Researcher: The target is a PTS EIIA type-2 domain-containing protein from a Chthoniobacterales bacterium: MSALLSEILDPKLVILELREETAAEAILEIVERLRDHGLVQDYYRLADAVMEREGRTSTNTGEGVAFPHARTDLVDRIILGIGRSTAGIRFGHSKDLVHLIFLVGVPQRRVTDYLVCVGALARVVKEKTRRDALMAATTAEEFVEQLREGAHLVE

The starting design is a 63-residue minibinder: VTRQELPPSRKRAAAHQEWKDVKRFYRQIIKSGGNPGLAENFKNQQKEVMRLALEEIDEDEAQ

Modelled complex:
């Protein structure tokens, strides 16, 4: 089981339907949720760092999932905010829309934590049935349960 | 969030396992008819993360 993902997953940090329609605005919406729950203080700088990193090389996977992130000491531990968009959001130049955004902030000296987090998420989202279940979830708690179950199956 | 610290050999093994899982995701994207350019771009980004993680483990062990 991925203990890291279990520790940082929190239904309070899941936005079941993003209000914003652009990548930059969606990133800020998620970072504001992280700020609201005390996980980052300088949220504008975190959002700027994530957007700058995404702008260099998009994290759009082409399967409706993206991992916008920043390696930054603006956070003192790895944090994960999640946004879902039914309509989809354009990340970069591709017309392949993103429906599931996993935003990760990680301290510069915790790169291993980032690798573990993305690996666990990749195990879940590689399965179309799991992506479909995540899109169908009606509560943040159900959404998180799908992630926990999917990460567990890869043990 | 505080986790139990692993010895360097276990951290390296975990990093290699997570890289294998990222490669599996890449292959599933290709198998499902996904955009190969985006899939490869994501894979290459994670390969660089793997390199940095191993370097971090080496630096920590040397101190």
């Amino acid at each position: 089981m991925s203990a890291l993902l279990s520790e940082i997953l929190d239904p309070k940090l899941v936005i079941l339907e993003l209000r914003e329609e652009t990548a930059a605005e969606a990133i800020l919406e998620i970072v504001e949720r992280l700020r609201d729950h005390g996980l980052v203080q300088d949220y504008y700088r975190l959002a700027d760092a994530v957007m700058e990193r995404e702008g260099r090389t998009s994290t759009n996977t082409g399967e409706g999932v993206a991992f916008p992130h920043a390696r930054t000491d603006l956070v003192d531990r790895i944090i994960l905010g999640i946004g879902r968009s039914t309509a989809g959001i354009r990340f970069g130049h591709s017309k392949d829309l993103v429906h599931l955004i996993f935003l990760v902030g990680v301290p510069q000296r915790r790169v291993t934590d980032y690798l573990v987090c993305v690996g666990a998420l990749a195990r879940v989202v590689k399965e179309k049935t799991r992506r479909d279940a995540l899109m169908a979830a009606t509560t943040a708690e159900e959404f998180v349960e799908q992630l926990r179950e999917g990460a567990h199956l890869v043990e | 969030v505080t986790r139990q610290e692993l010895p360097p050999s276990r951290k390296r093994a975990a990093a290699h396992q997570e890289w294998k899982d990222v490669k599996r995701f890449y292959r599933q994207i290709i198998k499902s008819g996904g955009n190969p350019g985006l899939a490869e771009n994501f894979k290459n980004q994670q390969k660089e993360v793997m390199r940095l993680a191993l370097e971090e483990i080496d630096e920590d062990e040397a101190q």

Where do they meet?

Modeller: Two binder helices lie across the target's T57–E63 loop and its helical stretch from V111 to K126, with charged residues around the edges. All structures and outcomes here are computed predictions, not measurements.

Researcher: With the start as the current lead, where does R3→F, in the binder's N-terminal loop, land?

Modeller: Far above it in the prediction, so it becomes the lead. Arginine forms a salt bridge with target D113, whereas phenylalanine rests against target T112 and V116. Binder Q4 also gains contact with target R110 and hydrogen bonds to T112 and D113. The ring probably seats the loop on a partly nonpolar patch.

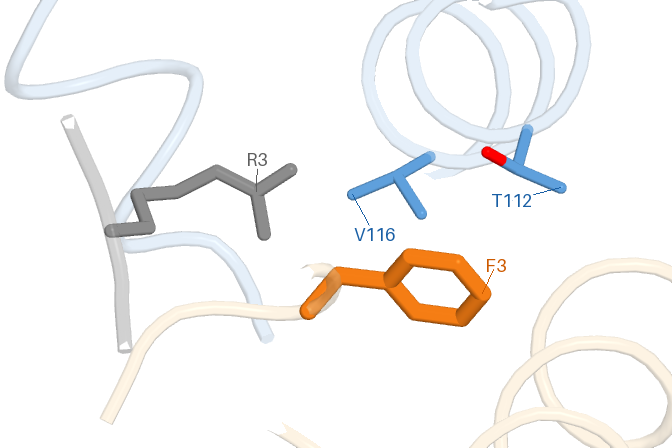
R3→F beside target T112 and V116, with the old side chain gray, the new one orange and target residues blue. Dashes in these pictures mark polar contacts in a single prediction; a bond that most other predictions lack is treated as absent in the text.

Researcher: How does E56→N, in helix 2, stack up against the current lead?

Modeller: Far behind in predicted binding. Glutamate lies along target R110, V111 and T112, hydrogen bonding to T112 and the V111 backbone. Asparagine only grazes that segment, suggesting that glutamate's reach, charge or both matter.

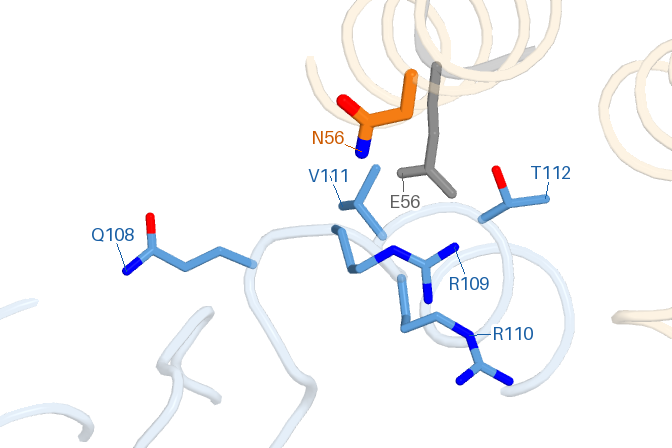
E56→N beside target Q108 through T112.

Researcher: If we swap in S32→D, in helix 1, does the binder hold on any differently?

Modeller: Yes, it is predicted to hold better, and the edit is kept. Serine's hydrogen bond to target E63 gives way to a salt bridge with target R131, which apparently outweighs having another acid beside E63. Binder A39 also gains a backbone hydrogen bond with target T61.

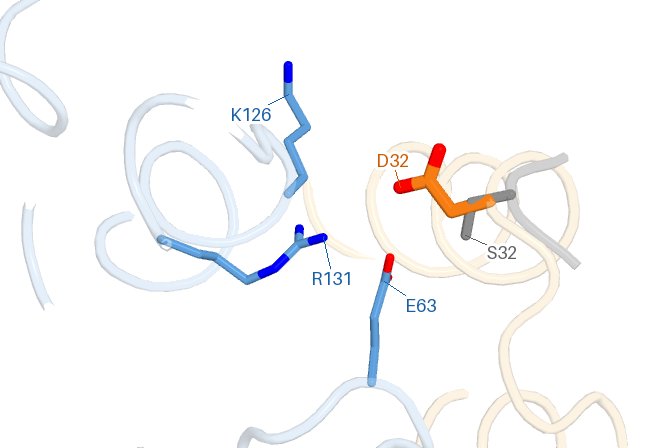
S32→D beside target E63, K126 and R131.

Researcher: After D32→L at that same position, is binding more or less avid?

Modeller: Less avid, as modelled, so aspartate stays. Leucine removes the like-charge pairing with target E63, but loses the R131 bridge and scarcely meets either residue. A hydrocarbon seems to offer this charged patch little.

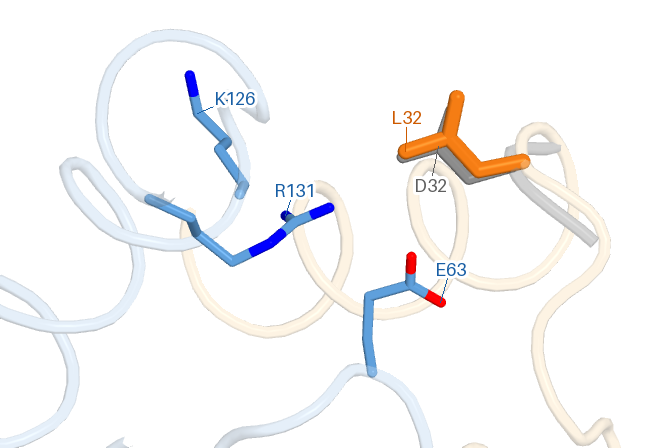
D32→L beside target E63, K126 and R131.

Researcher: Should Q4→E, in the N-terminal loop, be considered a downgrade?

Modeller: Yes, a predicted downgrade. Glutamine hydrogen bonds to target T112 and D113. Glutamate instead forms a salt bridge with target R110 while sitting near the acidic D113. The lost bonds and repulsion may cost more than the bridge returns.

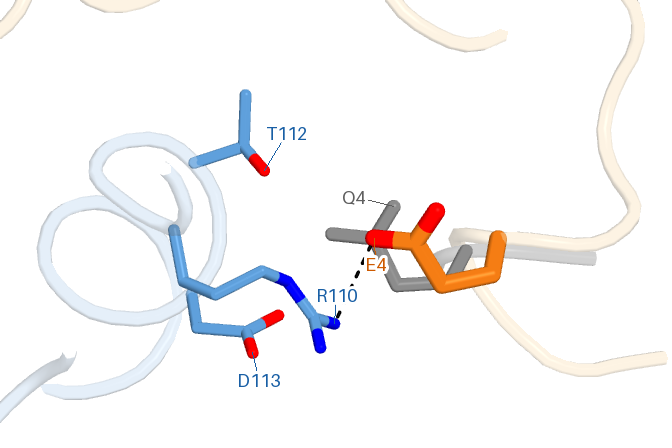
Q4→E beside target R110, T112 and D113.

Researcher: Where does L52→K, in helix 2, land relative to the current lead?

Modeller: Below it, by prediction. Both side chains touch target V111, but lysine brings a positive charge close to target R71, making repulsion the likely cost.

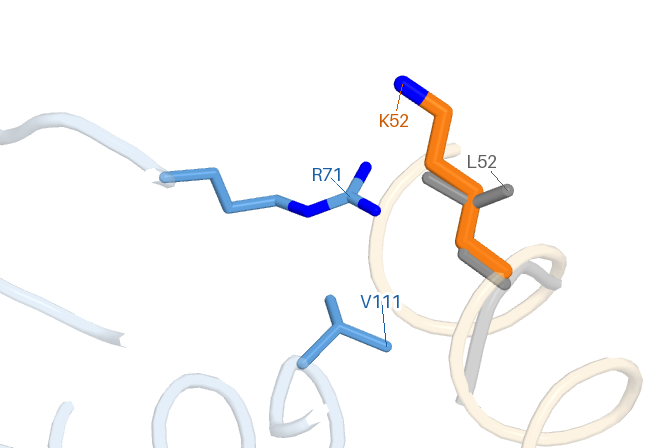
L52→K beside target R71 and V111.

Researcher: How does T2→R, near the binder's N-terminus, stack up?

Modeller: Roughly level in predicted binding, so threonine stays. Threonine skims target A3 and E7, while arginine makes a salt bridge with E7. Pinning a flexible side chain near a chain end may cost about what it earns.

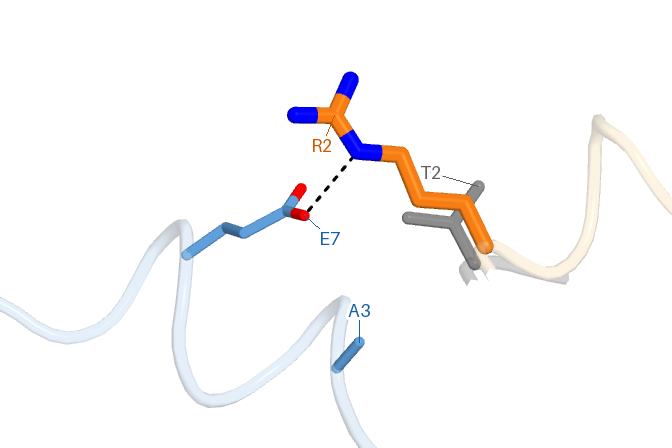
T2→R beside target A3 and E7.

Researcher: With V49→I in helix 2, does the binder hold on differently?

Modeller: Not really; the modelled hold is the same, and valine stays. Isoleucine keeps valine's contacts with target Y114 and L115 and adds V111. Binder A53 loses contact with target L115, perhaps cancelling the gain.

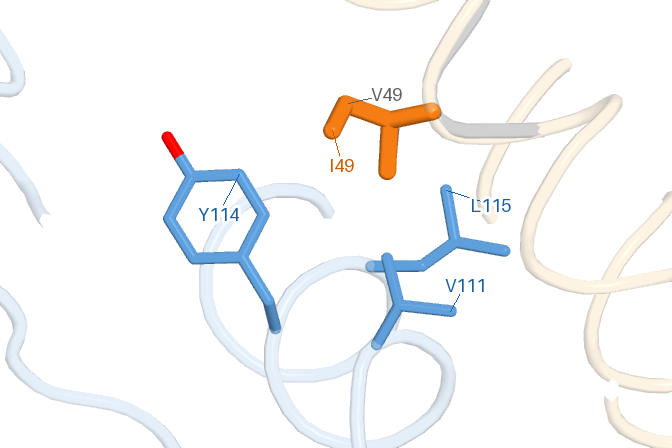
V49→I beside target V111, Y114 and L115.

Researcher: After F25→H, in helix 1, does the mutant bind more or less avidly?

Modeller: Far less avidly, the prediction says. Phenylalanine spans target T61, A122, V125 and K126, joining loop to helix. The smaller, more polar histidine keeps only A122 and K126, and binder D32 loses its bridge to target R131. This spot appears to need a large hydrophobic group.

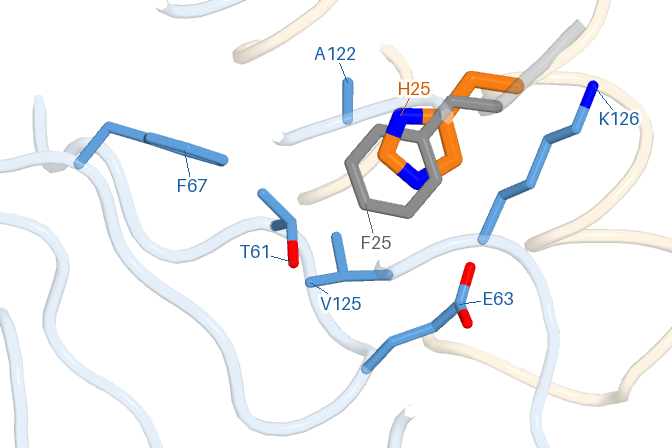
F25→H among target T61, E63, F67, A122, V125 and K126.

Researcher: Is L38→F, early in helix 2, a downgrade from the current lead?

Modeller: Yes, a large one, as computed. Leucine fits against target N60, G62, S94 and D96, while phenylalanine retains only N60 and S94. The rigid ring is probably the wrong shape for the space between these loops.

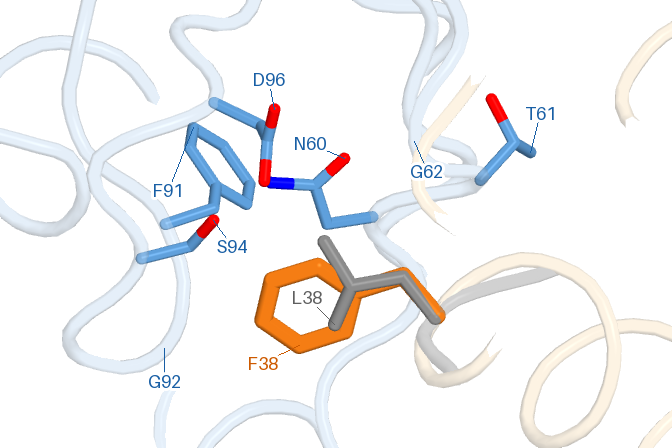
L38→F among target N60, T61, G62, F91, G92, S94 and D96.

Researcher: And where does L38→V land?

Modeller: On par in the prediction, and leucine stays. Valine only brushes leucine's partners, and hydrogen bonds from binder N35 and A39 to the target disappear. The contacts don't explain why this costs so little, though the position seems to tolerate shrinking better than added bulk.

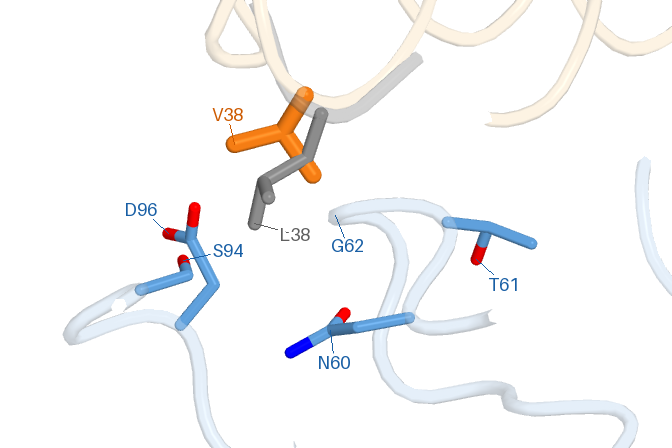
L38→V among target N60, T61, G62, S94 and D96.

Researcher: How does N35→S, in the loop between the binder's helices, compare with the current lead?

Modeller: Behind it in predicted binding. Asparagine hydrogen bonds to target D96 and, backbone to backbone, to G62. Serine hardly reaches D96, and binder A39 loses its bond to target T61. The turn may loosen, although L38→V sheds the D96 and T61 bonds without penalty, so those alone don't explain it.

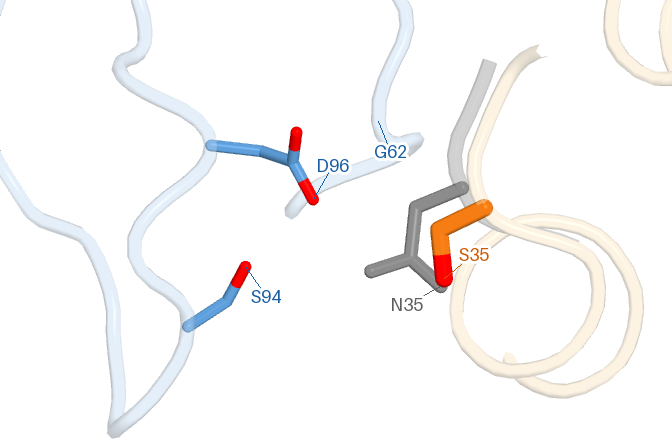
N35→S beside target G62, S94 and D96.

Researcher: If we swap in E18→A, in helix 1, does the hold change?

Modeller: Yes, this mutant is expected to hold better and becomes the lead. Glutamate lies against target L115, V116 and G119 and forms a salt bridge with R123; alanine keeps only L115. Meanwhile binder F3 gains contacts with target L4 and D113 and a backbone hydrogen bond to E7. Removing a charge from a largely nonpolar surface may save the cost of stripping away its water, and let the N-terminal loop settle closer.

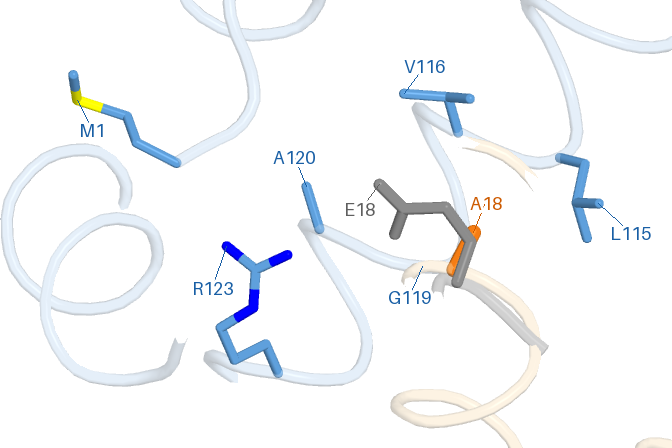
E18→A beside target M1, L115, V116, G119, A120 and R123.

Researcher: After F42→Y, in helix 2, is binding more or less avid?

Modeller: Apparently neither; predicted binding is unchanged, so phenylalanine stays. Both rings meet target T61 and F67, though tyrosine loses T59, and binder A39 and N41 lose hydrogen bonds to target T61 and T57 respectively. The shared aromatic packing may be what counts.

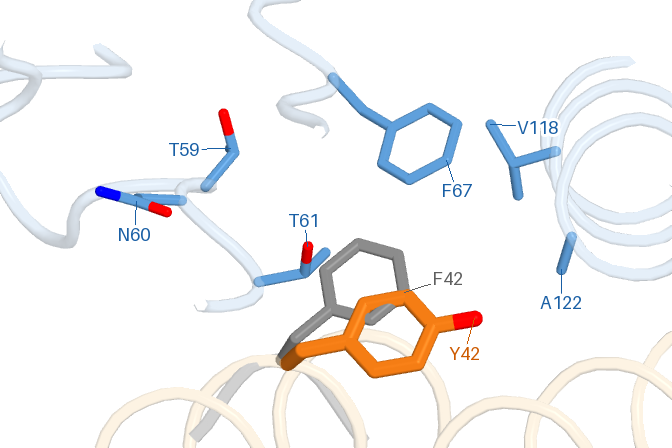
F42→Y among target T59, N60, T61, F67, V118 and A122.

Researcher: Should V49→A, in helix 2, count as a downgrade?

Modeller: No, the prediction makes it a lateral move, and it isn't kept. Alanine still touches target Y114 but gives up L115. Binder Q46 gains packing and a hydrogen bond with target Y114, which may compensate.

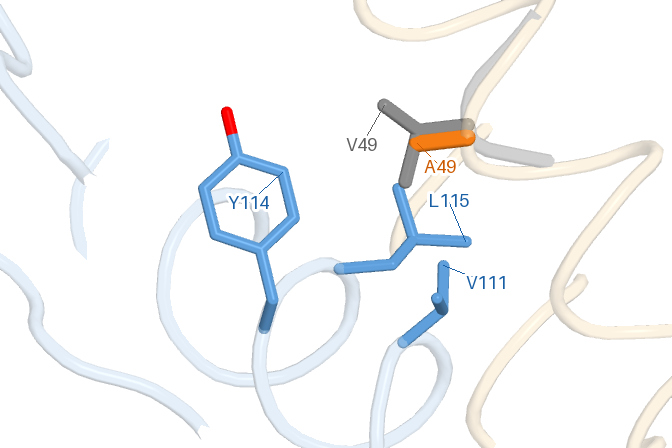
V49→A beside target V111, Y114 and L115.

Researcher: Where does Q17→E, in helix 1, land?

Modeller: Level with the current lead, as modelled, so glutamine stays. It makes only glancing contact with target R123, and glutamate finds no lasting partner. Being near an arginine doesn't guarantee a salt bridge.

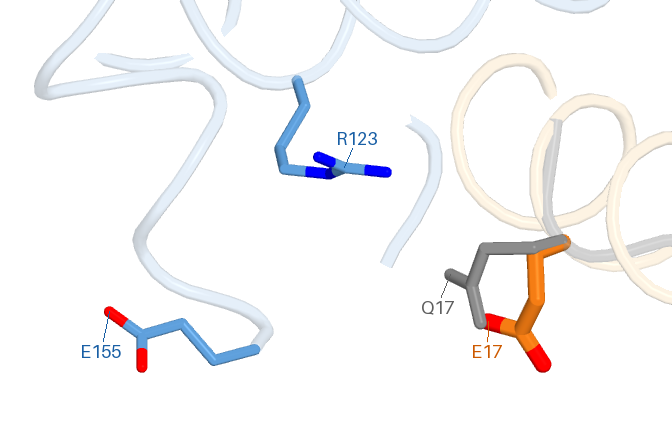
Q17→E near target R123 and E155.

Researcher: How does R24→V, also in helix 1, stack up?

Modeller: About even in predicted binding, and arginine stays. Both side chains lean on target K126, suggesting that this contact doesn't depend on arginine's charge.

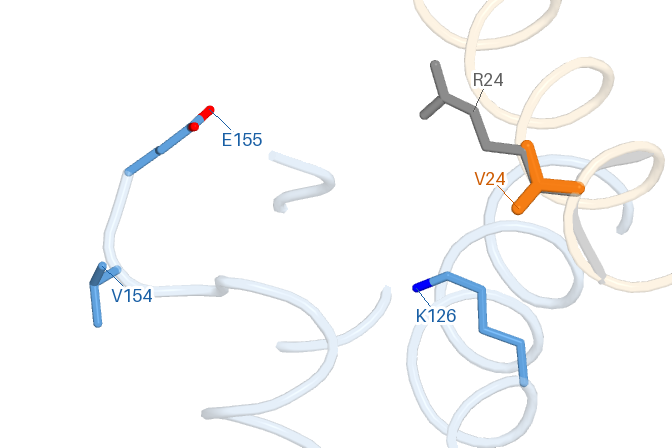
R24→V near target K126, V154 and E155.

Researcher: Which design comes out best overall?

Modeller: The one carrying R3→F, S32→D and E18→A, predicted to bind far better than the start: VTFQELPPSRKRAAAHQAWKDVKRFYRQIIKDGGNPGLAENFKNQQKEVMRLALEEIDEDEAQ

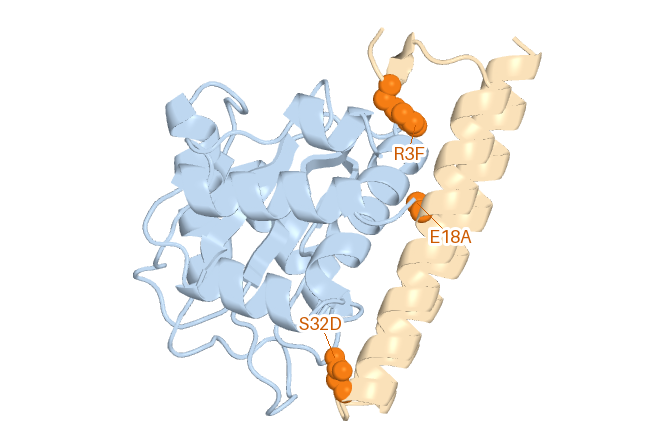
The final complex, with the target pale blue, the binder pale orange and side chains that differ from the start as orange spheres.

Researcher: So what does this target want from a binder?

Modeller: The predictions favor phenylalanine at binder position 3, against target T112 and V116, and at 25, between target T61 and the helix bearing V125. They favor glutamate at binder 56, reaching the target backbone around V111, and aspartate at 32, paired with target R131. On the binder, alanine is preferred to glutamate at 18, leucine or valine suits 38, and the amides Q4 and N35 are worth keeping. Position 42 accepts either ring tried, while 2, 17, 24 and 49 tolerate their substitutions.

The predictions disfavor histidine at 25, asparagine at 56, phenylalanine at 38 and leucine at 32, along with lysine at 52 beside target R71 and glutamate at 4 beside target D113. A salt bridge is best judged by its surroundings: adding one can accompany better, worse or unchanged predicted binding, depending on the neighbors and on what it replaces.